Tuning a nanobody against an SCO family protein

The target is an SCO family protein from Planococcaceae, possibly a single domain of it: MNRRMMYLLLSSILITGWLIWPGDQSLPVLKTTQPFEMKSVLQEGHYSSHNGKIKIVAFFYTACPDICPFTMSDLSDVQTAVKENPRLKEKVELVSITLDPEEDTAERITQYAEAFQADPWIWHWLKGTAEETDAVTKDYQMQSVKLDDQTIAHSTTLYMVDQQHQIRGMYPMATQSASVNKKQLLEDIQSLLDGS

The starting nanobody, numbered sequentially rather than by an antibody scheme: QVQLVESGGGLVQAGDSLRLSCAASGLISGIKNMGWFRQAPGREREFVASIWNNGGTYYGTDSVKGRFAISRDNAKNTMYLQMNSLKPEDTAVYYCAAVVRLDDLETEYYWGQGTQVTVSS

Co-folded model of the target and the binder:
Amino acid sequence: MNRRMMYLLLSSILITGWLIWPGDQSLPVLKTTQPFEMKSVLQEGHYSSHNGKIKIVAFFYTACPDICPFTMSDLSDVQTAVKENPRLKEKVELVSITLDPEEDTAERITQYAEAFQADPWIWHWLKGTAEETDAVTKDYQMQSVKLDDQTIAHSTTLYMVDQQHQIRGMYPMATQSASVNKKQLLEDIQSLLDGS
Amino acid sequence: QVQLVESGGGLVQAGDSLRLSCAASGLISGIKNMGWFRQAPGREREFVASIWNNGGTYYGTDSVKGRFAISRDNAKNTMYLQMNSLKPEDTAVYYCAAVVRLDDLETEYYWGQGTQVTVSS
């Protein structure tokens, strides 16, 4: 093997290695969750999470004193962006799950969802049994017990869940001074779609 | 820039009614919804009621829903909170808030300075 052929082989190996080397990109898998089914409030019948869609999952309760209305207002903007983007509207959904199914009647949830202009085809509002709710909230808890007030903080976190039920992102809900980072949510959705 | 100015607070007795007003001015075309929050001494600020541009309303608890009514006069750019059957536990500073869309994906929150409601037993 002459010296020029060796340099060409070595440079080809280096270029190939650089091209296939994993770089900064795709969202990490934070946790794998289980598929679930729950009663949908805005539509008759049951919601199944095993539906091939990317999900933005929010836990709520209608008596939320502070940040839930702001978060839901921001999620209404995300819903609009999903509906208006042909790439997203068949592949992405929003899912809101009450943490308090005994106190949150279907009527209260319906009024709450309507205040935020929820489109039931894109934004599912779920009321499980106590057992179903406990199972999903336990499955979505990434933090341990030193988060006793952080169990409440799970109600202040948005989850991005891919088509394989993997949590790929966690995002703060709104505060009195800061909105949901809707741009980041939509960019991360695009990343998941590009990687699928 | 949106400015919110509350008015209509005061001292009343249990069972009385009050109507709070929130006048919005400035770049108000971006307002998506408006709402009322309240903060009692030593407590965290809590949601009371909201109203969307399409007239949709939401109330924080059943007790508030049965006694309070939120409304909006678009011609005056003013939101109202009619508070009936007032109770001592309704004593708080009441804040007007607006959710303002700056563009398709950016939102800012604006707050008034608050108006005191005191309900004596």
């Amino acid at each position: 093997m002459n010296r020029r052929m060796m340099y060409l082989l070595l440079s080809s190996i280096l270029i190939t290695g650089w091209l296939i080397w994993p770089g900064d990109q795709s969202l990490p898998v934070l946790k794998t969750t289980q598929p679930f089914e729950m009663k949908s409030v805005l539509q008759e019948g049951h919601y199944s999470s095993h539906n091939g869609k990317i999900k933005i999952v929010a836990f709520f309760y209608t008596a939320c004193p502070d940040i839930c209305p702001f978060t839901m207002s921001d999620l209404s903007d995300v819903q609009t962006a999903v509906k208006e983007n042909p790439r997203l509207k068949e592949k992405v959904e929003l899912v809101s799950i009450t943490l308090d199914p005994e106190e949150d009647t279907a009527e209260r949830i319906t009024q709450y969802a309507e205040a935020f202009q929820a489109d039931p085809w894109i934004w599912h509002w779920l009321k499980g049994t106590a057992e179903e709710t406990d199972a999903v909230t336990k499955d979505y808890q990434m933090q341990s017990v030193k988060l006793d007030d952080q169990t409440i903080a799970h109600s202040t976190t948005l989850y991005m869940v891919d088509q394989q039920h993997q949590i790929r992102g966690m995002y703060p809900m709104a505060t009195q001074s800061a909105s949901v980072n809707k741009k980041q949510l939509l960019e991360d959705i695009q990343s998941l779609l590009d990687g699928s | 820039q949106v400015q919110l100015v509350e008015s209509g607070g005061g001292l009343v007795q249990a069972g009385d009614s009050l109507r709070l007003s929130c006048a919005a001015s400035g770049l108000i075309s971006g307002i998506k919804n408006m709402g009322w929050f309240r903060q009692a001494p030593g407590r965290e600020r809590e949601f009371v009621a909201s109203i969307w541009n399409n007239g949709g309303t939401y109330y924080g608890t059943d007790s508030v829903k049965g006694r309070f009514a939120i409304s909006r006069d678009n011609a005056k750019n003013t939101m109202y909170l009619q508070m009936n059957s007032l109770k001592p536990e309704d004593t708080a500073v009441y804040y007007c808030a607006a959710v303002v869309r700056l563009d398709d994906l950016e939102t800012e929150y604006y707050w008034g300075q608050g108006t005191q409601v005191t309900v004596s037993s």

Every structure and binding outcome here comes from prediction, and none from measurement.

The first mutant, Y109S, is predicted to underperform the starting design. The binder's Y109, in CDR3, lies against the target's F70 and its loop residues A174, A178 and S179, and hydrogen bonds to target D74. With serine, the complex can no longer be modelled reliably. Such a short side chain probably cannot span the gap between helix and loop.

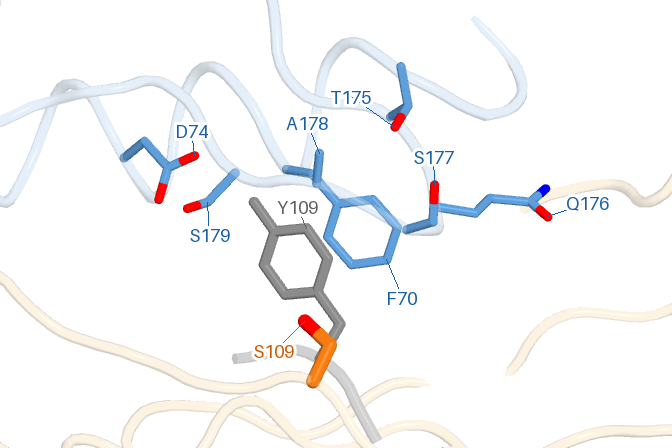
Y109S beside target F70, D74 and T175 to S179, with the old side chain gray, the new one orange and target residues blue. The close-ups each come from a single predicted structure, whose polar contacts are dashed; the description keeps to bonds found in a majority of the models.

Under Y58W, predicted binding is about the same. The binder's Y58, in CDR2, hydrogen bonds to the backbone of target T62 and rests on Q111, Y112 and A115. Tryptophan keeps that bond and most of the footprint, trading A115 for more contact with T62. The larger ring seems to fit without adding anything, so tyrosine stays.

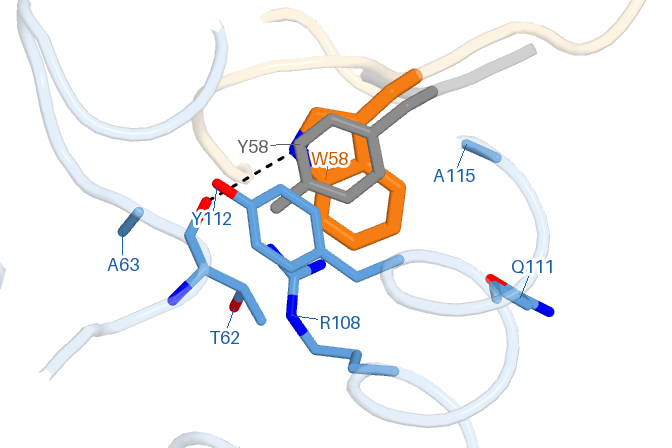
Y58W with target T62, A63, R108, Q111, Y112 and A115.

Y109F weakens predicted binding sharply, leaving no trustworthy model of the complex. Phenylalanine keeps the ring and removes only the hydroxyl, which bonds to target D74 in the starting design. Together with the serine mutant, this suggests that the site needs both a ring and a polar tip.

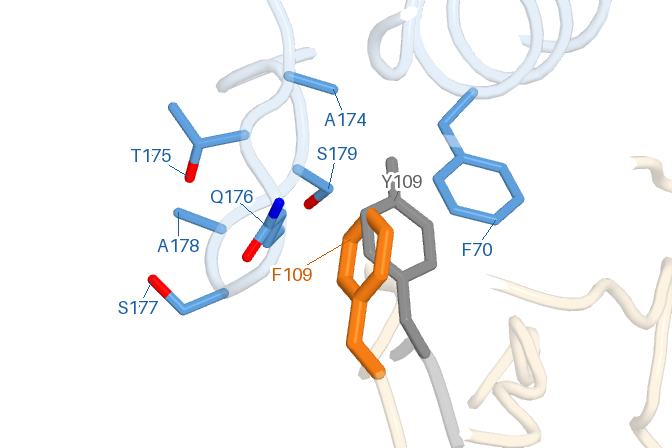
Y109F with target F70 and A174 to S179.

Introducing L105R/T107N into CDR3 greatly lowers predicted affinity, and the binder's placement becomes uncertain. Its L105 normally lies along target K183 and L186, with a backbone hydrogen bond to K182, while its T107 bonds to S179 and K182. An arginine beside those lysines could be repelled, though either substitution might be responsible.

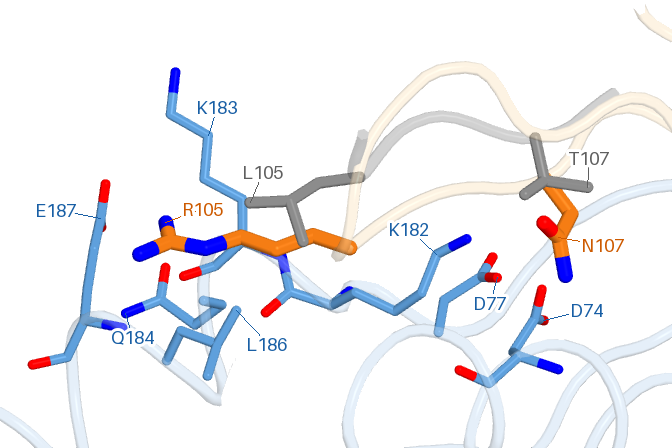
L105R/T107N laid onto the earlier design's pose, near target D74, D77, K182, K183 and L186.

Engineered into the starting design, Y58I tightens predicted binding. Isoleucine gives up tyrosine's contacts with target T62 and Q111, keeps Y112 and A115, and reaches F116. A compact hydrophobic side chain plausibly suits this nonpolar helical patch. Elsewhere, binder R45 meets target Q176, while binder W52 loses Q117 and its bond to the A115 backbone. This mutant becomes the best design so far.

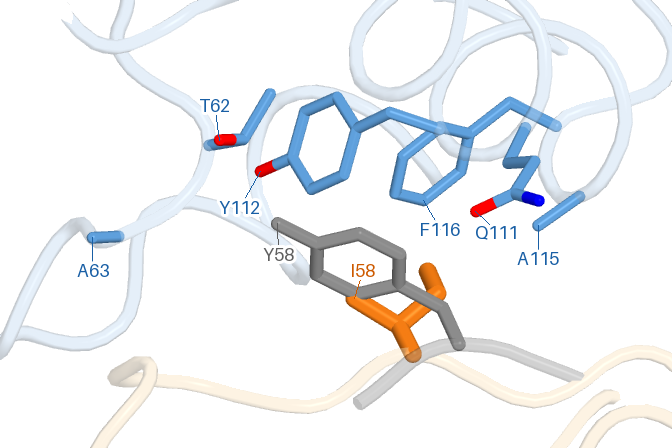
Y58I with target T62, A63, Q111, Y112, A115 and F116.

L105K/T107R is predicted to fall far short of the best design so far, with no dependable bound structure. The binder gives up a leucine resting on target K182 and L186, and a threonine bonded to S179 and K182. Both replacements are long and positively charged, probably a poor match for the neighborhood of K182, although their effects cannot be separated.

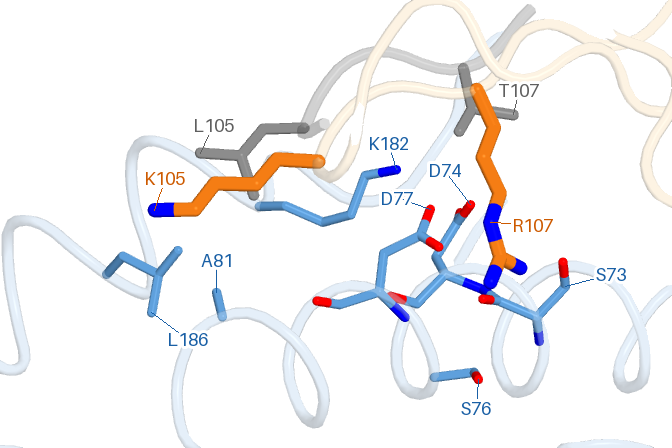
L105K/T107R laid onto the earlier design's pose, near target D74, D77, A81, K182 and L186.

Under N33I, in CDR1, modelled binding is better. Asparagine and isoleucine both only graze target S73, so direct contacts do not explain the gain. The differences appear elsewhere, as binder A97 meets target F70 and binder Y109 reaches I67, perhaps through a small shift in how the nanobody sits. N33I is carried forward alongside Y58I.

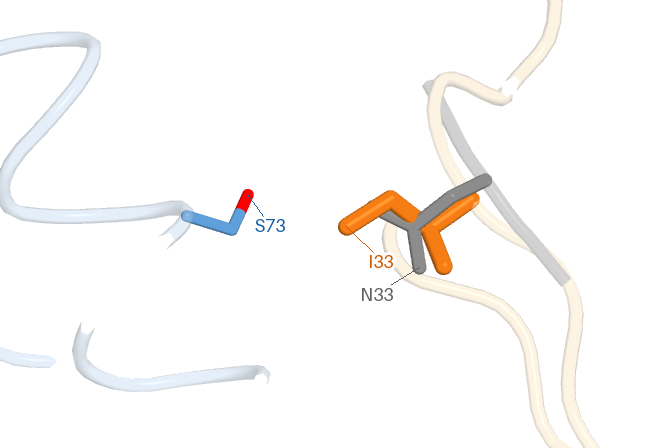
N33I next to target S73.

I58F weakens predicted binding. The binder's isoleucine covers target Y112, A115 and F116, whereas phenylalanine keeps only Y112 and leans toward T62, as the earlier aromatic residues did. Binder E46 also loses target P65, and binder Y109 loses I67. In these surroundings the ring appears to miss part of the hydrophobic patch, and isoleucine stays.

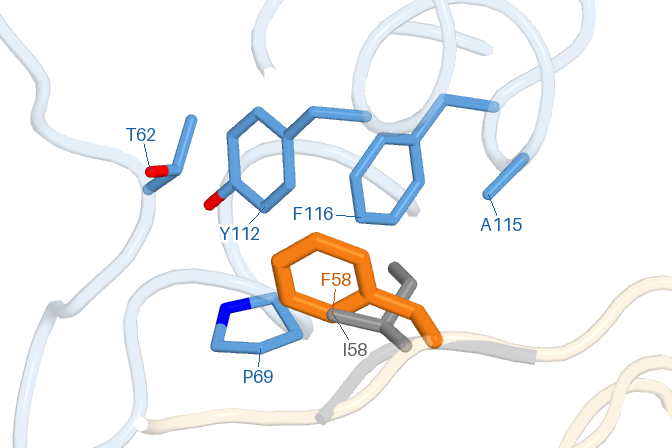
I58F with target T62, P69, Y112, A115 and F116.

Introducing R101N/Y109N into CDR3 lowers predicted affinity steeply, and no convincing complex emerges. Binder R101 only brushes target D77 at this stage, but Y109 bonds to D74 and touches I67, F70, A174, T175, A178 and S179. Given the single substitutions at 109, losing tyrosine is the likelier cause, though R101N may contribute.

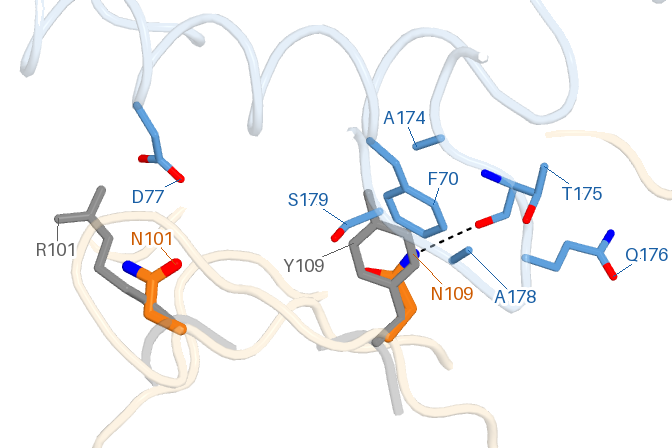
R101N/Y109N with target F70, D77, A174, T175, Q176, A178 and S179.

Engineered into the best design so far, L105E loosens predicted binding considerably. The binder's leucine lies across target K182, K183 and L186, while glutamate holds only K183, and binder D104 ends up near the like-charged target E84. An acid might look attractive beside lysines, but their side chains have long hydrocarbon stems. Together with L186, these seem to offer a greasy surface better suited to leucine.

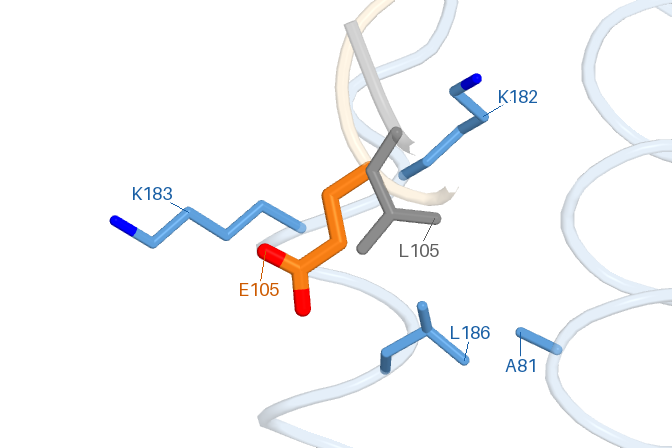
L105E with target A81, K182, K183 and L186.

The CDR3 mutant V99I/E106D is predicted to underperform the best design so far. Isoleucine touches target F70 just as valine does, and the shorter aspartate loses glutamate's faint contact with K182. Binder F47 picks up target D66, but binder A97 loses F70 and Y109 loses I67. Extra bulk at 99 may nudge the neighbors away, though neither substitution is tested alone.

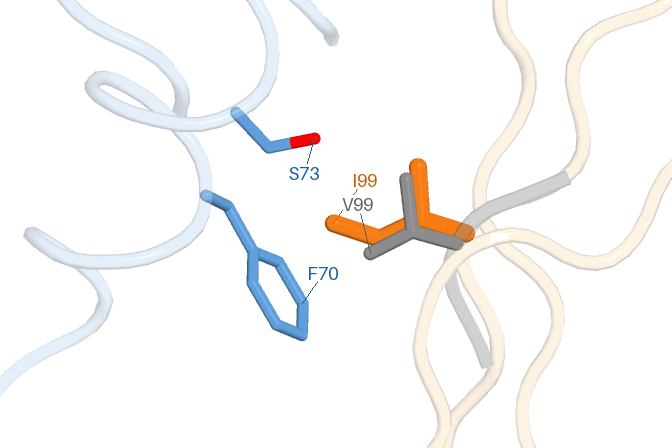
V99I with target F70 and S73.

Under K32A/T107G, predicted binding is much worse, and the model cannot place the binder with any certainty. Binder K32, in CDR1, ordinarily forms a salt bridge with target D77 and hydrogen bonds to the side chain and backbone of S73. Binder T107 bonds to S179 and K182. Alanine and glycine have no polar side chains to offer, so the mutant probably sheds anchors in both places.

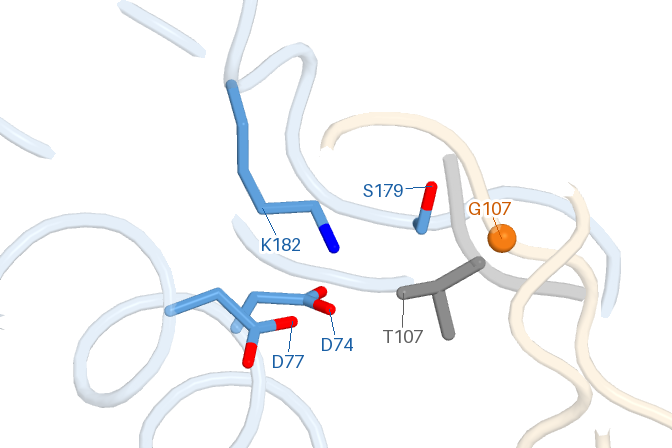
T107G with target D74, D77, S179 and K182.

I58R/L105F strongly weakens predicted binding and yields no reliable complex. Arginine brings a charge to the binder position facing the nonpolar target patch of Y112, A115 and F116. Phenylalanine puts a rigid ring where leucine fits against target K182, K183 and L186. Either mismatch could account for the result.

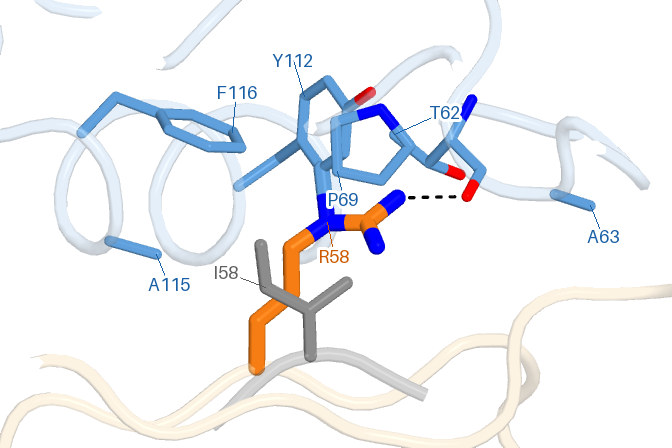
I58R with target T62, A63, P69, Y112, A115 and F116.

Introducing A97R/Y109L into CDR3 lowers predicted affinity by a wide margin, again without a credible bound structure. The binder's small A97 sits against target F70, where arginine may have too little room. Leucine at 109 offers neither the flat ring nor the hydroxyl that tyrosine uses against F70 and D74. Both changes are plausible culprits.

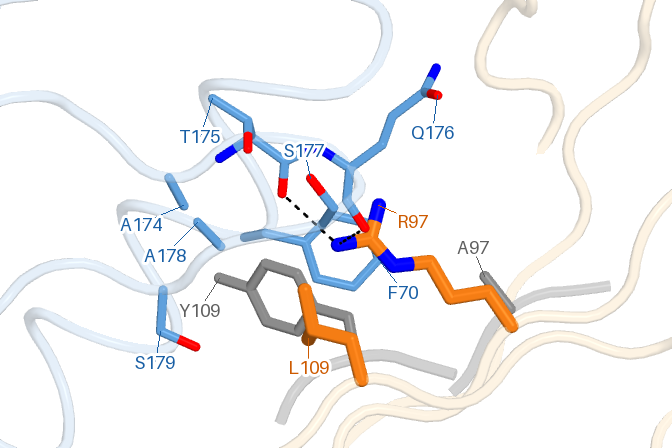
A97R/Y109L with target F70 and A174 to S179.

Engineered into the best design so far, W52V/D104S tightens predicted binding. In CDR2, the binder's tryptophan lies against target S73 and F116, while the much smaller valine touches A115 instead. In CDR3, serine skims target D77 as aspartate did, but without a like charge. Binder I58 gains target P69, although binder Y109 loses I67 and binder K65 nears the similarly charged target R108. Less crowding or less repulsion at D77 could explain the gain, and both substitutions are kept.

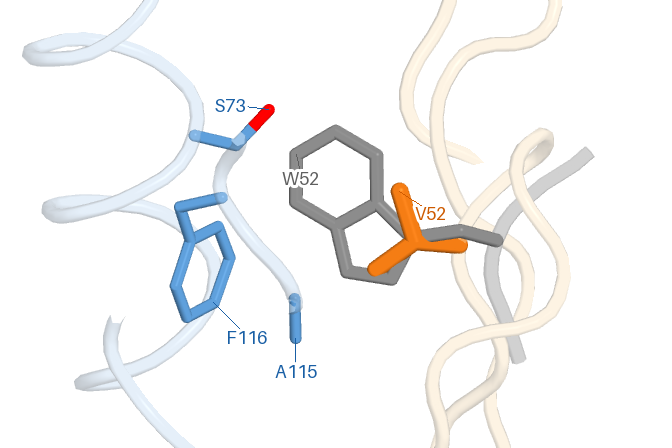
W52V with target S73, A115 and F116.

G56A/I58F is predicted to outperform the best design so far by a large margin. In CDR2, alanine settles against target A115, which glycine hardly reached, and phenylalanine covers P69, Y112 and F116. The binder's framework shifts too: F37 meets target Q176, R45 now hydrogen bonds to it, and F47 exchanges P65 and P69 for I67.

Earlier, I58F alone lowered predicted affinity and missed target F116. Now A56 looks after A115, and the bulky binder W52 has left F116, which may free room for the ring. That is an inference, since neither neighbor's role is isolated, but it shows how a substitution's value can depend on its surroundings. Both changes are carried forward.

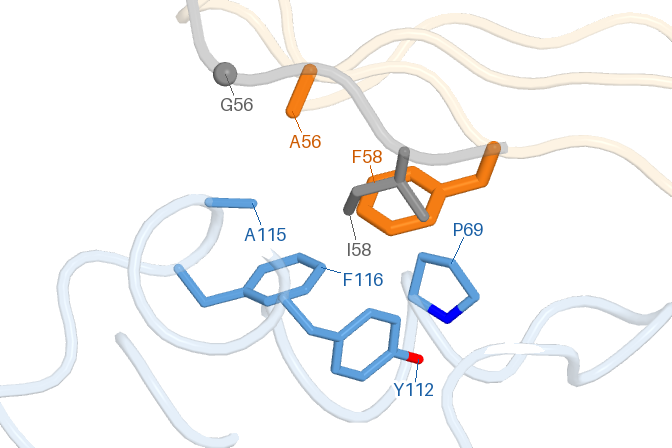
G56A/I58F with target P69, Y112, A115 and F116.

Under K32Y/N54M, modelled binding is far worse. Tyrosine at binder position 32 touches target S73 and bonds to D74, but gives up lysine's hydrogen bonds to S73 and its salt bridge with D77. Methionine, in CDR2, trades asparagine's bond to the target A115 backbone for contact with Q117. Binder Y109 also loses a bond to the target A178 backbone. The new contacts apparently cannot replace the polar ones, though the blame cannot be divided.

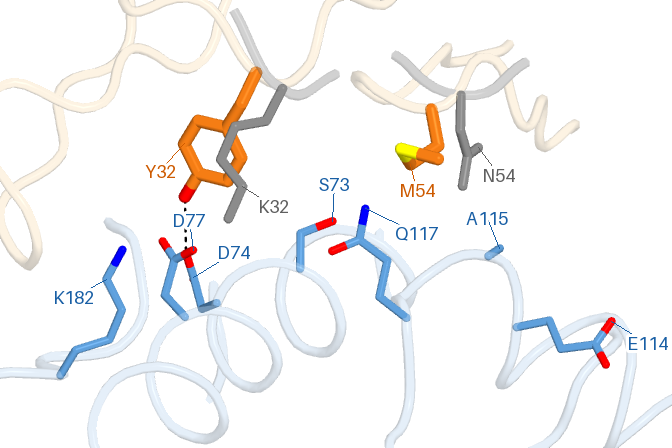
K32Y/N54M with target S73, D74, D77, E114, A115, Q117 and K182.

N54S leaves predicted binding essentially unchanged. Serine keeps the hydrogen bond to the target A115 backbone and also rests against that residue, while binder A56 loses its own contact there. Either small polar side chain seems able to do the job, and asparagine stays.

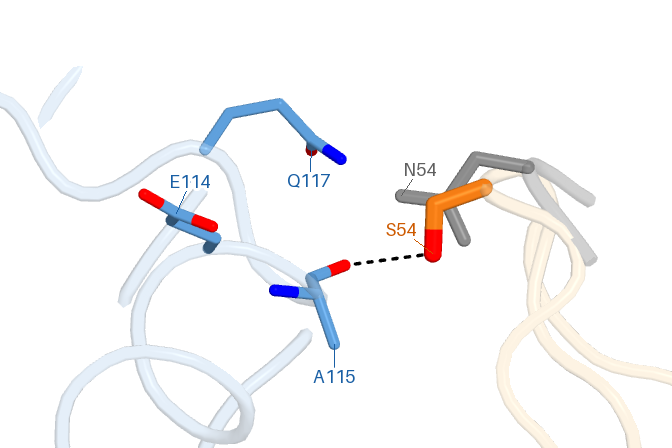
N54S with target E114, A115 and Q117.

The best design overall carries N33I/W52V/G56A/Y58F/D104S relative to the start. It has a confidently modelled interface and is predicted to bind far better than the starting nanobody.

Its sequence is: QVQLVESGGGLVQAGDSLRLSCAASGLISGIKIMGWFRQAPGREREFVASIVNNGATFYGTDSVKGRFAISRDNAKNTMYLQMNSLKPEDTAVYYCAAVVRLDSLETEYYWGQGTQVTVSS

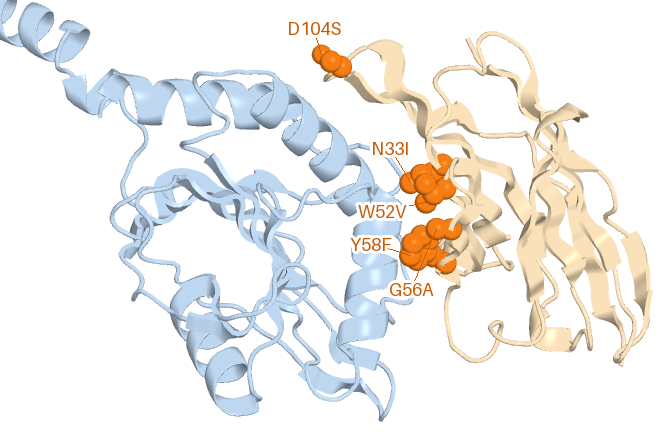
The final complex, with the target pale blue, the binder pale orange and side chains that differ from the start as orange spheres.

For this target, the predictions favor hydrophobic cover around F70, supplied by the binder's I33, F37, V99 and Y109. Tyrosine at 109 looks especially hard to replace, as even phenylalanine fares badly. In the final model it lies along the target's Q176 to S179 loop and bonds to the backbone of T175 and A178, rather than to D74 as it did at first. The framework helps too, with binder F37, R45 and W111 gathered around target Q176, and F47 against D66 and I67.

On the target patch of P69, Y112, A115 and F116, the predictions favor hydrophobic side chains that fit together: isoleucine at binder position 58, or better still phenylalanine accompanied by V52 and A56. A small polar residue at 54 can bond to the A115 backbone. Elsewhere, the favored design has lysine at 32 for target S73 and D77, arginine at 101 and a neutral serine at 104 near D77, leucine at 105 against K182 and L186, and threonine at 107 for S179 and K182.

The clearest changes to avoid, by these predictions, are replacing binder Y109 and putting glutamate at 105. Positive charges at 58, 97, 105 or 107, and the loss of K32 or T107, also look risky, though that evidence comes only from paired substitutions.